Mutating a nanobody against a SWIM-type domain

Target, a SWIM-type domain-containing protein from a marine sediment metagenome: MISDDIELNANHTHWMMASYKHYVIADHDAENRITDQEKGERVKWCKENLDLRYYRNNPSWCCSSQVNKSGHCPHWVFYFMKVEDAAAFKLRWK

Starting nanobody: QVQLVESGGGLVQAGGSLRLSCGASGTTYPINFMGWYRQASGKQRELVASIDYDGETKYADSVKGRFTISRDNAKNTVYLQMNSLKPEDTAVYYCKAGVPEDFELKEYWGQGTQVTVSS

Computed backbone of the complex, before any changes:
Amino acid sequence: MISDDIELNANHTHWMMASYKHYVIADHDAENRITDQEKGERVKWCKENLDLRYYRNNPSWCCSSQVNKSGHCPHWVFYFMKVEDAAAFKLRWK
Amino acid sequence: QVQLVESGGGLVQAGGSLRLSCGASGTTYPINFMGWYRQASGKQRELVASIDYDGETKYADSVKGRFTISRDNAKNTVYLQMNSLKPEDTAVYYCKAGVPEDFELKEYWGQGTQVTVSS
Repeated sequence: MISDDIELNANHTHWMMASYKHYVIADHDAENRITDQEKGERVKWCKENLDLRYYRNNPSWCCSSQVNKSGHCPHWVFYFMKVEDAAAFKLRWK
Repeated sequence: QVQLVESGGGLVQAGGSLRLSCGASGTTYPINFMGWYRQASGKQRELVASIDYDGETKYADSVKGRFTISRDNAKNTVYLQMNSLKPEDTAVYYCKAGVPEDFELKEYWGQGTQVTVSS
């Protein structure tokens, strides 16, 4: 499940969004973060199903551990250059 | 192993200028972004400025118009030009790089360089 209720630290996520227009917070909510194994499953799916090209030395998608607005709780965030990749990810892991 | 080395810090009078440099080495992966953070004594580390590979920049409101970030992609080096310095700019300044290693963004920090602005 993917949740949009988690508020990430804007200074961290905003800088990532300069290269990636779309992102999905992979955690279920602030208290239900995905495990490392679950993150690995999502990375594997992305490698098998999404665009793997680099554009101006940036991969079309990537994942990162980002802290929330309070600065204390890391969350896995998947960043995408292409809206269709973000949408496919959301559908797969809803 | 990725290493980030800052330089250019020091003591300066209010109204003065400093230029920080941060060089990255030890990777063949593209660097997604580089930036500067600062931490004043007893406070949390905060973003000052960042720049991505394409040259797109972001600044903290407190430094807009006074600080300028730039990068040299051939050298994997980022610069922070700090003008019109104020005592509240006193902090340790850290360089940060993001490197998407195998589709996972890994973050690396420098050791920090002290900037002290006297009134």

The site comprised a target strand around W61 and C63, nearby loops, and the helical residues K39 and K47. In the starting model, the nanobody's CDR3 ran along the strand, with F103 and L105 hydrogen bonding backbone to backbone with target C63, while D102 and E104 formed salt bridges with target K47 and K39, respectively. CDR1 and CDR2 met the target loop containing R56, N57 and N58.

All structures and changes in binding described here were calculated from predicted interfaces, and none was measured. Residues are numbered sequentially along each chain, without an antibody numbering scheme. Every mutation was in the nanobody, and each mutant was built on and compared with the reference, the best design up to that point.

K58L left predicted affinity about the same. This CDR2 position rested against target H14 as either lysine or leucine, suggesting that the charge contributed little there. The starting design remained the reference.

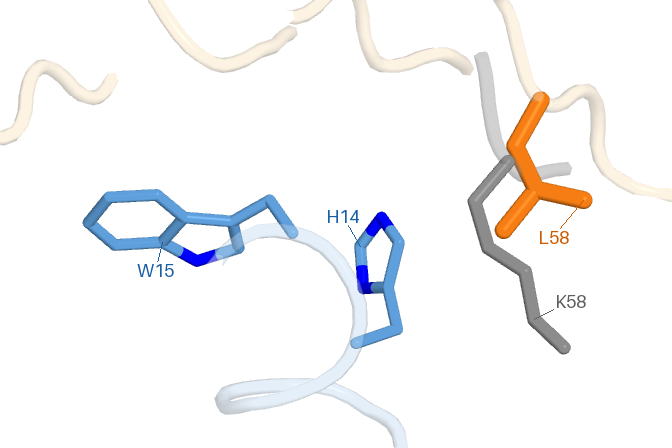
K58L beside target H14 and W15, with the old side chain in gray, the new one in orange and target residues in blue. The close-ups each come from a single predicted structure, whose polar contacts are dashed; the discussion ignores those that don't recur across predictions.

T57A+K58L+P100I was expected to be a stronger binder. In CDR3, proline had touched only target P59, whereas isoleucine also reached Y20 and C62, a plausible gain in nonpolar burial. Nanobody L58 now lay against target W15 and M17, while position 57 made no lasting contact before or after. Nanobody F33 gained target S19 and Y20, and a hydrogen bond to target N57 passed from nanobody Y53 to N32. Since K58L alone had been neutral, the gain probably needed at least one of the other mutations. All three entered the reference.

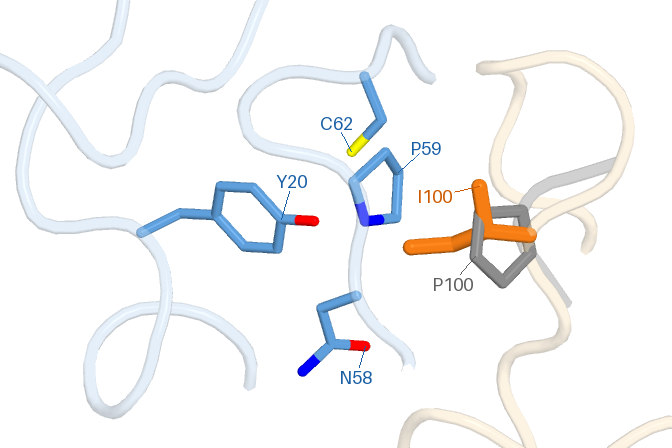
P100I with target Y20, N58, P59 and C62.

Y53F made no appreciable difference to the modelled interface. Either CDR2 ring leaned on target N57, and the tyrosine had already lost its hydrogen bond, so its hydroxyl appeared dispensable. The mutation was not kept.

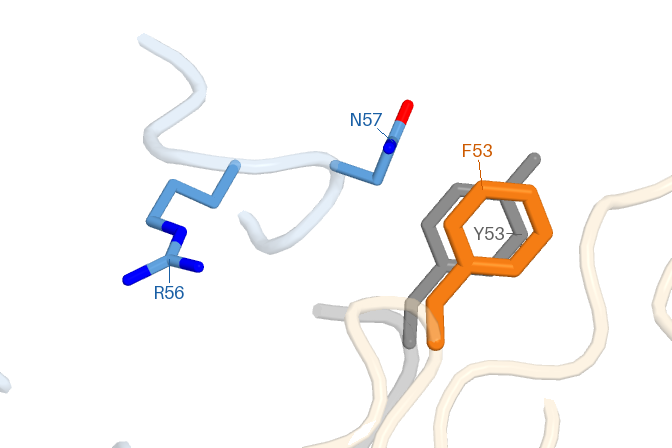
Y53F near target R56 and N57.

With L105F, predicted affinity was essentially unchanged. Phenylalanine preserved this CDR3 position's contacts with target M16 and S64 and its backbone bond to C63. Nanobody F33, however, lost target M16, S19 and Y20, which may have offset any benefit from the larger ring. Leucine stayed.

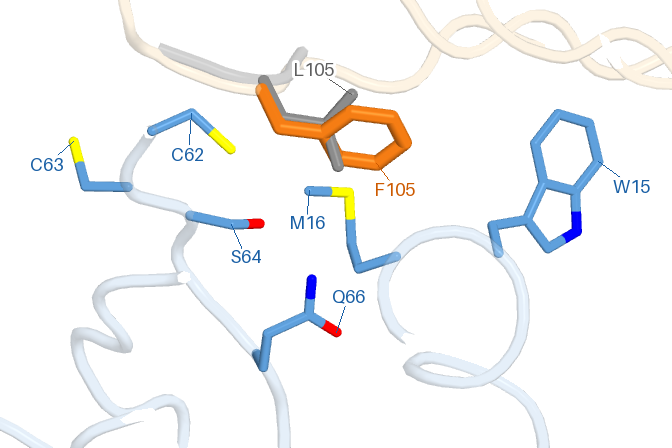
L105F among target W15, M16, C63 and S64.

F33Y+E104Q+E107R was expected to be a much weaker binder, and the model could not place it reliably on the target. In the reference, F33 of CDR1 sat among target W15, M16, S19 and Y20. In CDR3, E104 paired with target K39, and E107 touched target W15 and hydrogen bonded to Q66. A hydroxyl in a tight space, a lost salt bridge or a reversed charge could each have been responsible. The mutant was discarded.

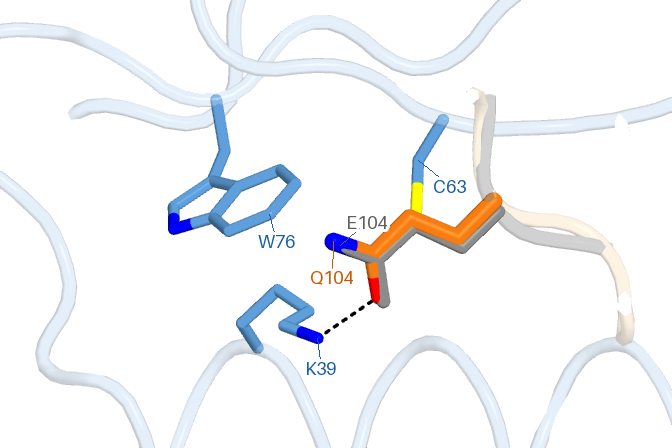
E104Q with target K39, C63 and W76.

Predicted affinity was also far lower for Y53R+F103G+E104G, which yielded no trustworthy bound structure and was dropped. Nanobody Y53 had touched target N57, F103 had nestled among target K47, L52, P59 and W61, and E104 had met target K39, C63 and W76. Adjacent glycines removed both CDR3 side chains and probably loosened the backbone that paired with the target strand, although Y53R may have contributed.

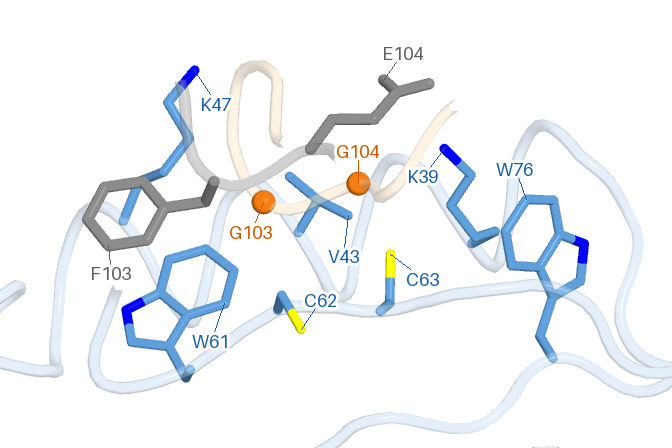
F103G+E104G facing target K39, K47, W61, C63 and W76.

D52E+L58I+E107R left the modelled interface about as good as before. In CDR2, the longer E52 kept the hydrogen bond to target S19 and reached A18, while I58 held target W15 but lost M17. Nanobody R107 retained target W15 and Q66 and added hydrogen bonds to S64 and the S65 backbone. Its tolerance here pointed toward F33Y or E104Q as the earlier source of trouble. The reference stood.

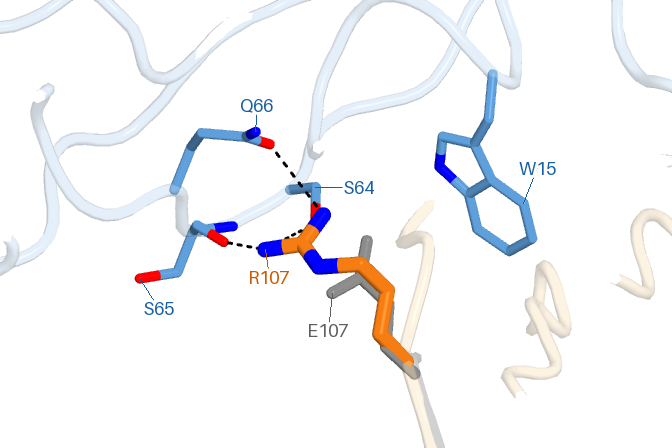
E107R alongside target W15, S64, S65 and Q66.

S50W was expected to bind about as well as the reference and was not adopted. The CDR2 serine had touched target W15 and hydrogen bonded to its backbone. Tryptophan exchanged that bond for a broader contact with target H14, W15 and A18, while nanobody F33 and I100 lost target Y20. The gains and losses seemed to cancel.

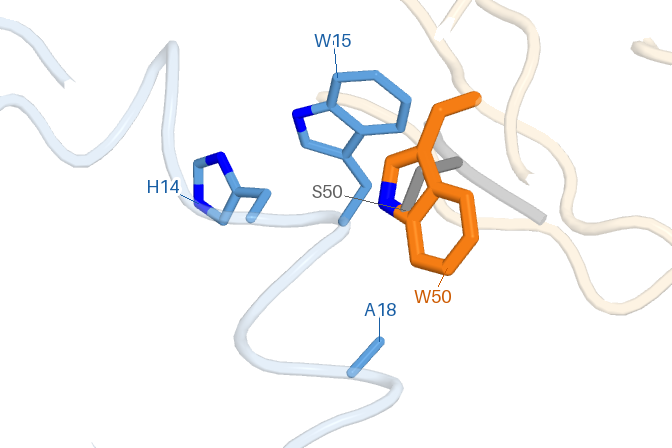
S50W against target H14, W15 and A18.

For D52N+I100F, predicted affinity held roughly level. Nanobody N52 lacked the aspartate's hydrogen bond to target S19, while F100 added target N58 to the isoleucine's partners. Nanobody F33 lost target M16, S19 and Y20, so the neighboring rings may have competed for space. Neither mutation was retained.

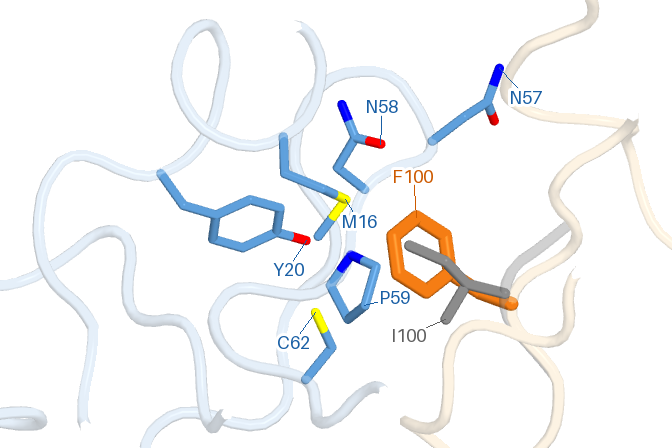
I100F among target Y20, N58, P59 and C62.

L58I+I100F+K106F brought no clear change in predicted affinity. Nanobody I58 traded target M17 for H14 and A18, and F100 again reached target N58, but nanobody F33 lost target Y20 and S50 lost its hydrogen bond. Position 106 in CDR3 had no persistent partner as either residue. The added hydrophobic bulk offered no net advantage, and the reference was unchanged.

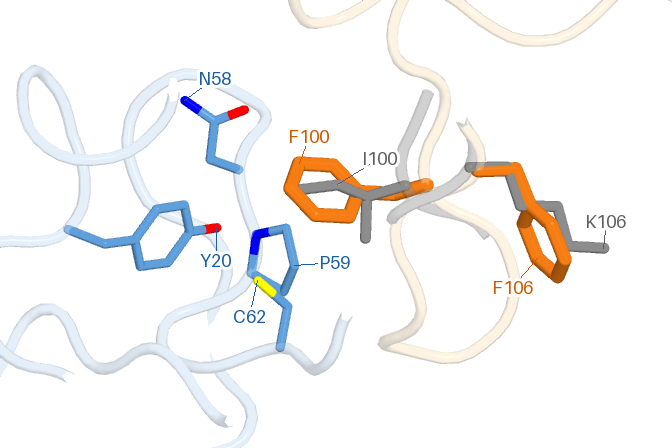
I100F+K106F, with target Y20, N58, P59 and C62.

The modelled interface improved with P30R. The CDR1 proline had only grazed target N57, whereas arginine hydrogen bonded to it. A long, flexible hydrogen bond donor apparently suited this polar loop, and because the mutation was made alone, the gain could be assigned to it. R30 joined the reference.

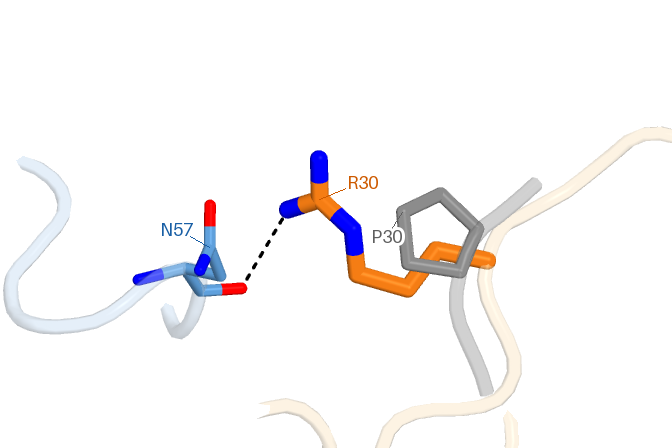
P30R next to target N57.

E56N was expected to be a weaker binder. The CDR2 glutamate had formed a salt bridge with target R56, while the shorter, neutral asparagine found no regular partner. Nanobody F33 also lost target S19 and Y20, and framework L47 lost target W15, suggesting that the glutamate helped seat the surrounding surface. E56 was kept.

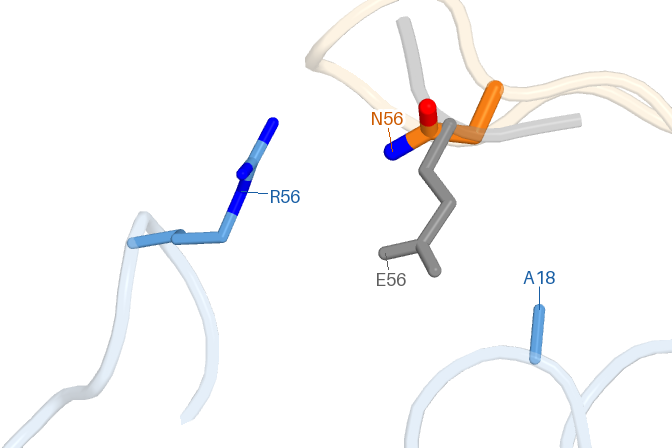
E56N near target A18 and R56.

Predicted affinity was lower with S50Y. Tyrosine touched target W15 and A18 but gave up the serine's bond to the W15 backbone, and nanobody F33 lost target M16 and Y20. Bulk alone could not explain this, since tryptophan had been tolerated in an earlier reference. Tyrosine perhaps compensated less well for the missing bond. Serine remained.

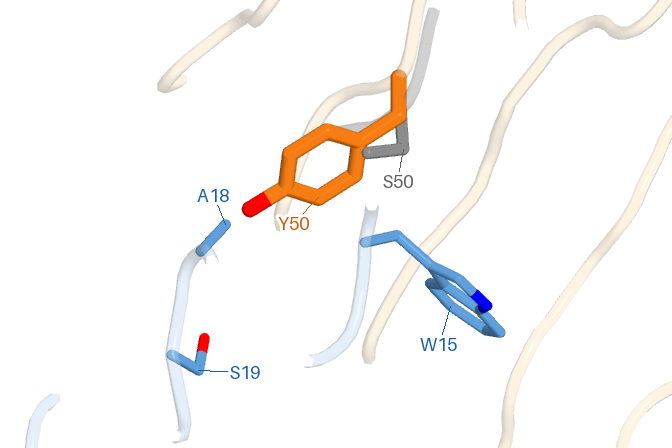
S50Y beside target W15, A18 and S19.

Y29S+E101R gave a higher predicted affinity. Neither position 29 in CDR1 nor position 101 in CDR3 had sustained contact with the target before or after, so the contacts did not explain the result. An effect on loop shape or overall charge was possible. Both mutations were carried forward.

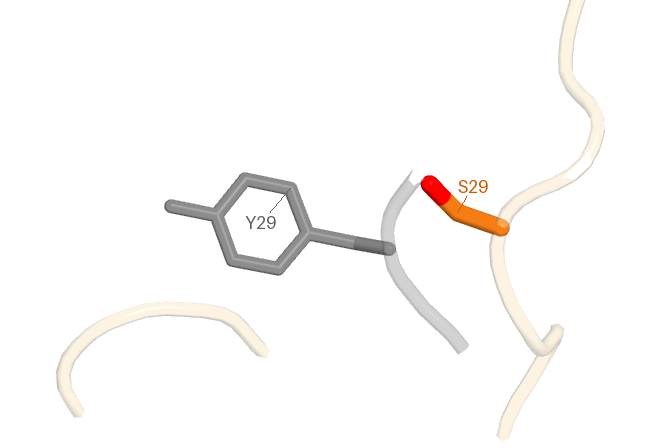
Y29S, with no target residue close enough to be drawn.

The modelled interface deteriorated sharply with S50I+L58K+E107V. Nanobody I50 still touched target W15 but no longer bonded to its backbone, K58 exchanged target W15 and M17 for A18, and V107 lost the glutamate's hydrogen bonds to target W15 and Q66. Framework Y37 and R45 picked up target N11, hinting at a shifted fit. All three mutations eroded contacts around target W15, but their shares could not be separated. The mutant was set aside.

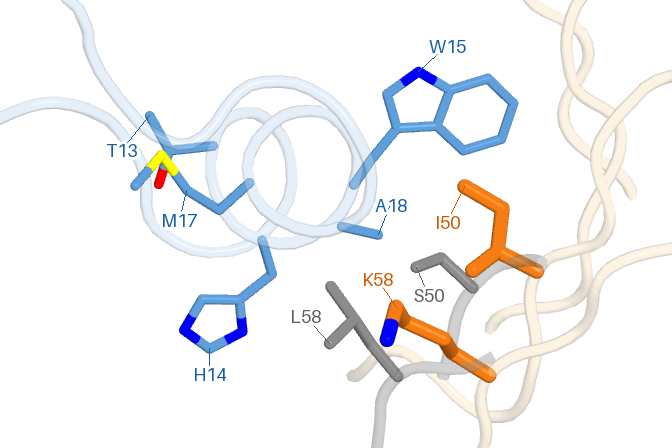
L58K+S50I around target H14, W15, M17 and A18.

F33L was expected to be a far weaker binder. Phenylalanine had spanned target W15, M16, S19, Y20 and N58, whereas leucine reached only W15 and M16. Nanobody L105 and E107 also lost hydrogen bonds to target S64 and W15, respectively. The broad, flat ring seemed to fill a space that a smaller hydrophobic group could not, and F33 was retained.

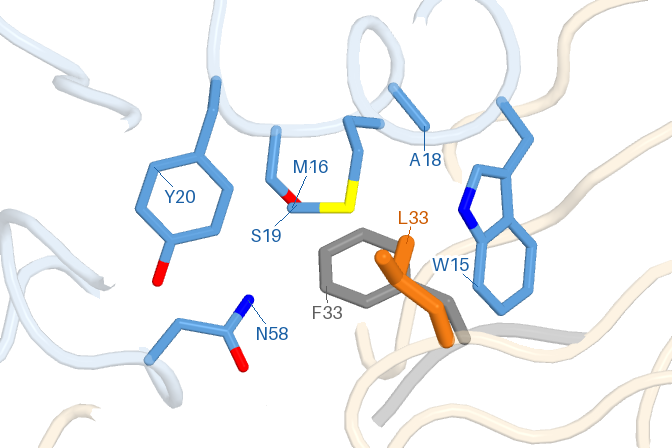
F33L amid target W15, M16, S19, Y20 and N58.

With K96M, predicted affinity fell. Both side chains, at the base of CDR3, lay against target W15. Nanobody L105 gained contact with that ring, but E107 no longer rested on it and I100 lost target Y20. The lysine's charge may have favored the aromatic ring or helped organize the loop. It stayed in place.

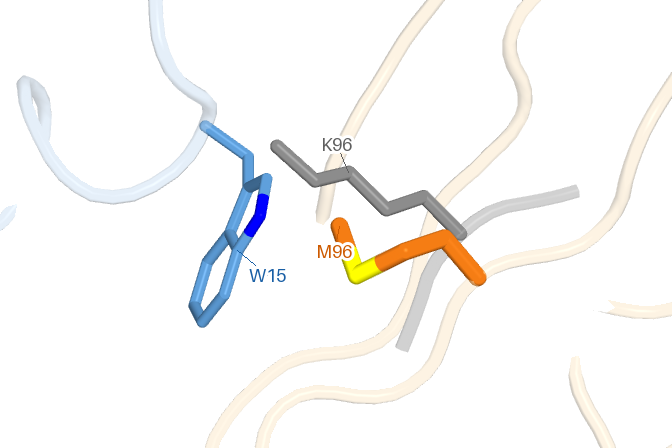
K96M against target W15.

The modelled interface deteriorated with A97R, which was not kept. Alanine and arginine at this CDR3 position both only brushed target W15, so the contacts offered no explanation. The large, charged side chain may have fitted poorly within the nanobody itself.

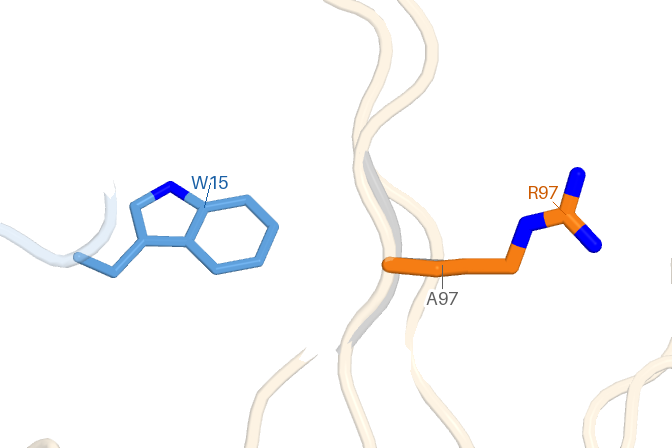
A97R near target W15.

T28I+L58F+I100F was expected to be a weaker binder and was discarded. Position 28 in CDR1 stayed clear of the target. Nanobody F58 exchanged target W15 and M17 for H14, and F100 added target N58, while nanobody F33 lost target M16 and Y20 and S50 lost its hydrogen bond. I100F had appeared in neutral mutants, making L58F a plausible cause, though it was never tested alone.

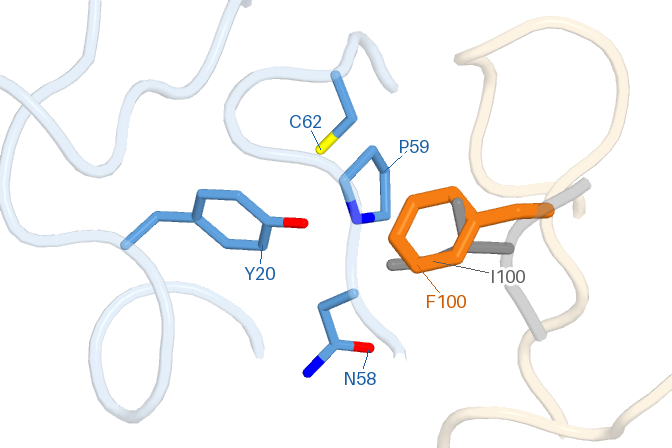
I100F with target Y20, N58, P59 and C62.

The best design combined Y29S+P30R+T57A+K58L+P100I+E101R. Its interface was predicted with confidence, and it was expected to be a much stronger binder than the starting nanobody.

Final nanobody: QVQLVESGGGLVQAGGSLRLSCGASGTTSRINFMGWYRQASGKQRELVASIDYDGEALYADSVKGRFTISRDNAKNTVYLQMNSLKPEDTAVYYCKAGVIRDFELKEYWGQGTQVTVSS

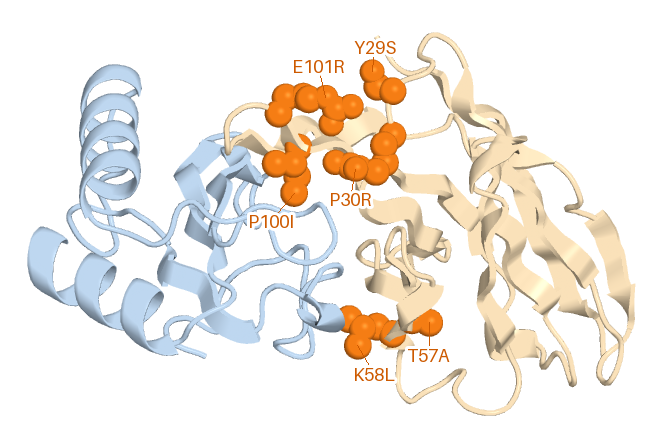
The final complex, with the target in pale blue, the nanobody in pale orange and the side chains that differ from the start as orange spheres.

The predictions favored a binder that gripped both the target strand and the patch from W15 to Y20. Along the strand, this meant CDR3 backbone pairing with target C63, an aromatic F103, a hydrophobic residue at 105, and acidic D102 and E104 facing target K47 and K39, although these acids and F103 were never tested singly. On the patch, the clearest preference was for phenylalanine at nanobody position 33, with I100 alongside and S50, L58, K96 and a polar, hydrogen-bonding residue at 107 surrounding target W15. At the polar loop, the predictions favored nanobody R30 for target N57 and acidic side chains near target R56, where D54 held the salt bridge in the final model.

They disfavored leucine at nanobody position 33, tyrosine at 50, asparagine at 56, methionine at 96 and arginine at 97, as well as combinations that removed the charge of E104 or stripped contacts from target W15. Larger aromatic side chains at 50, 58, 100 and 105 brought no predicted gain, and each came with a loss of contacts by nanobody F33.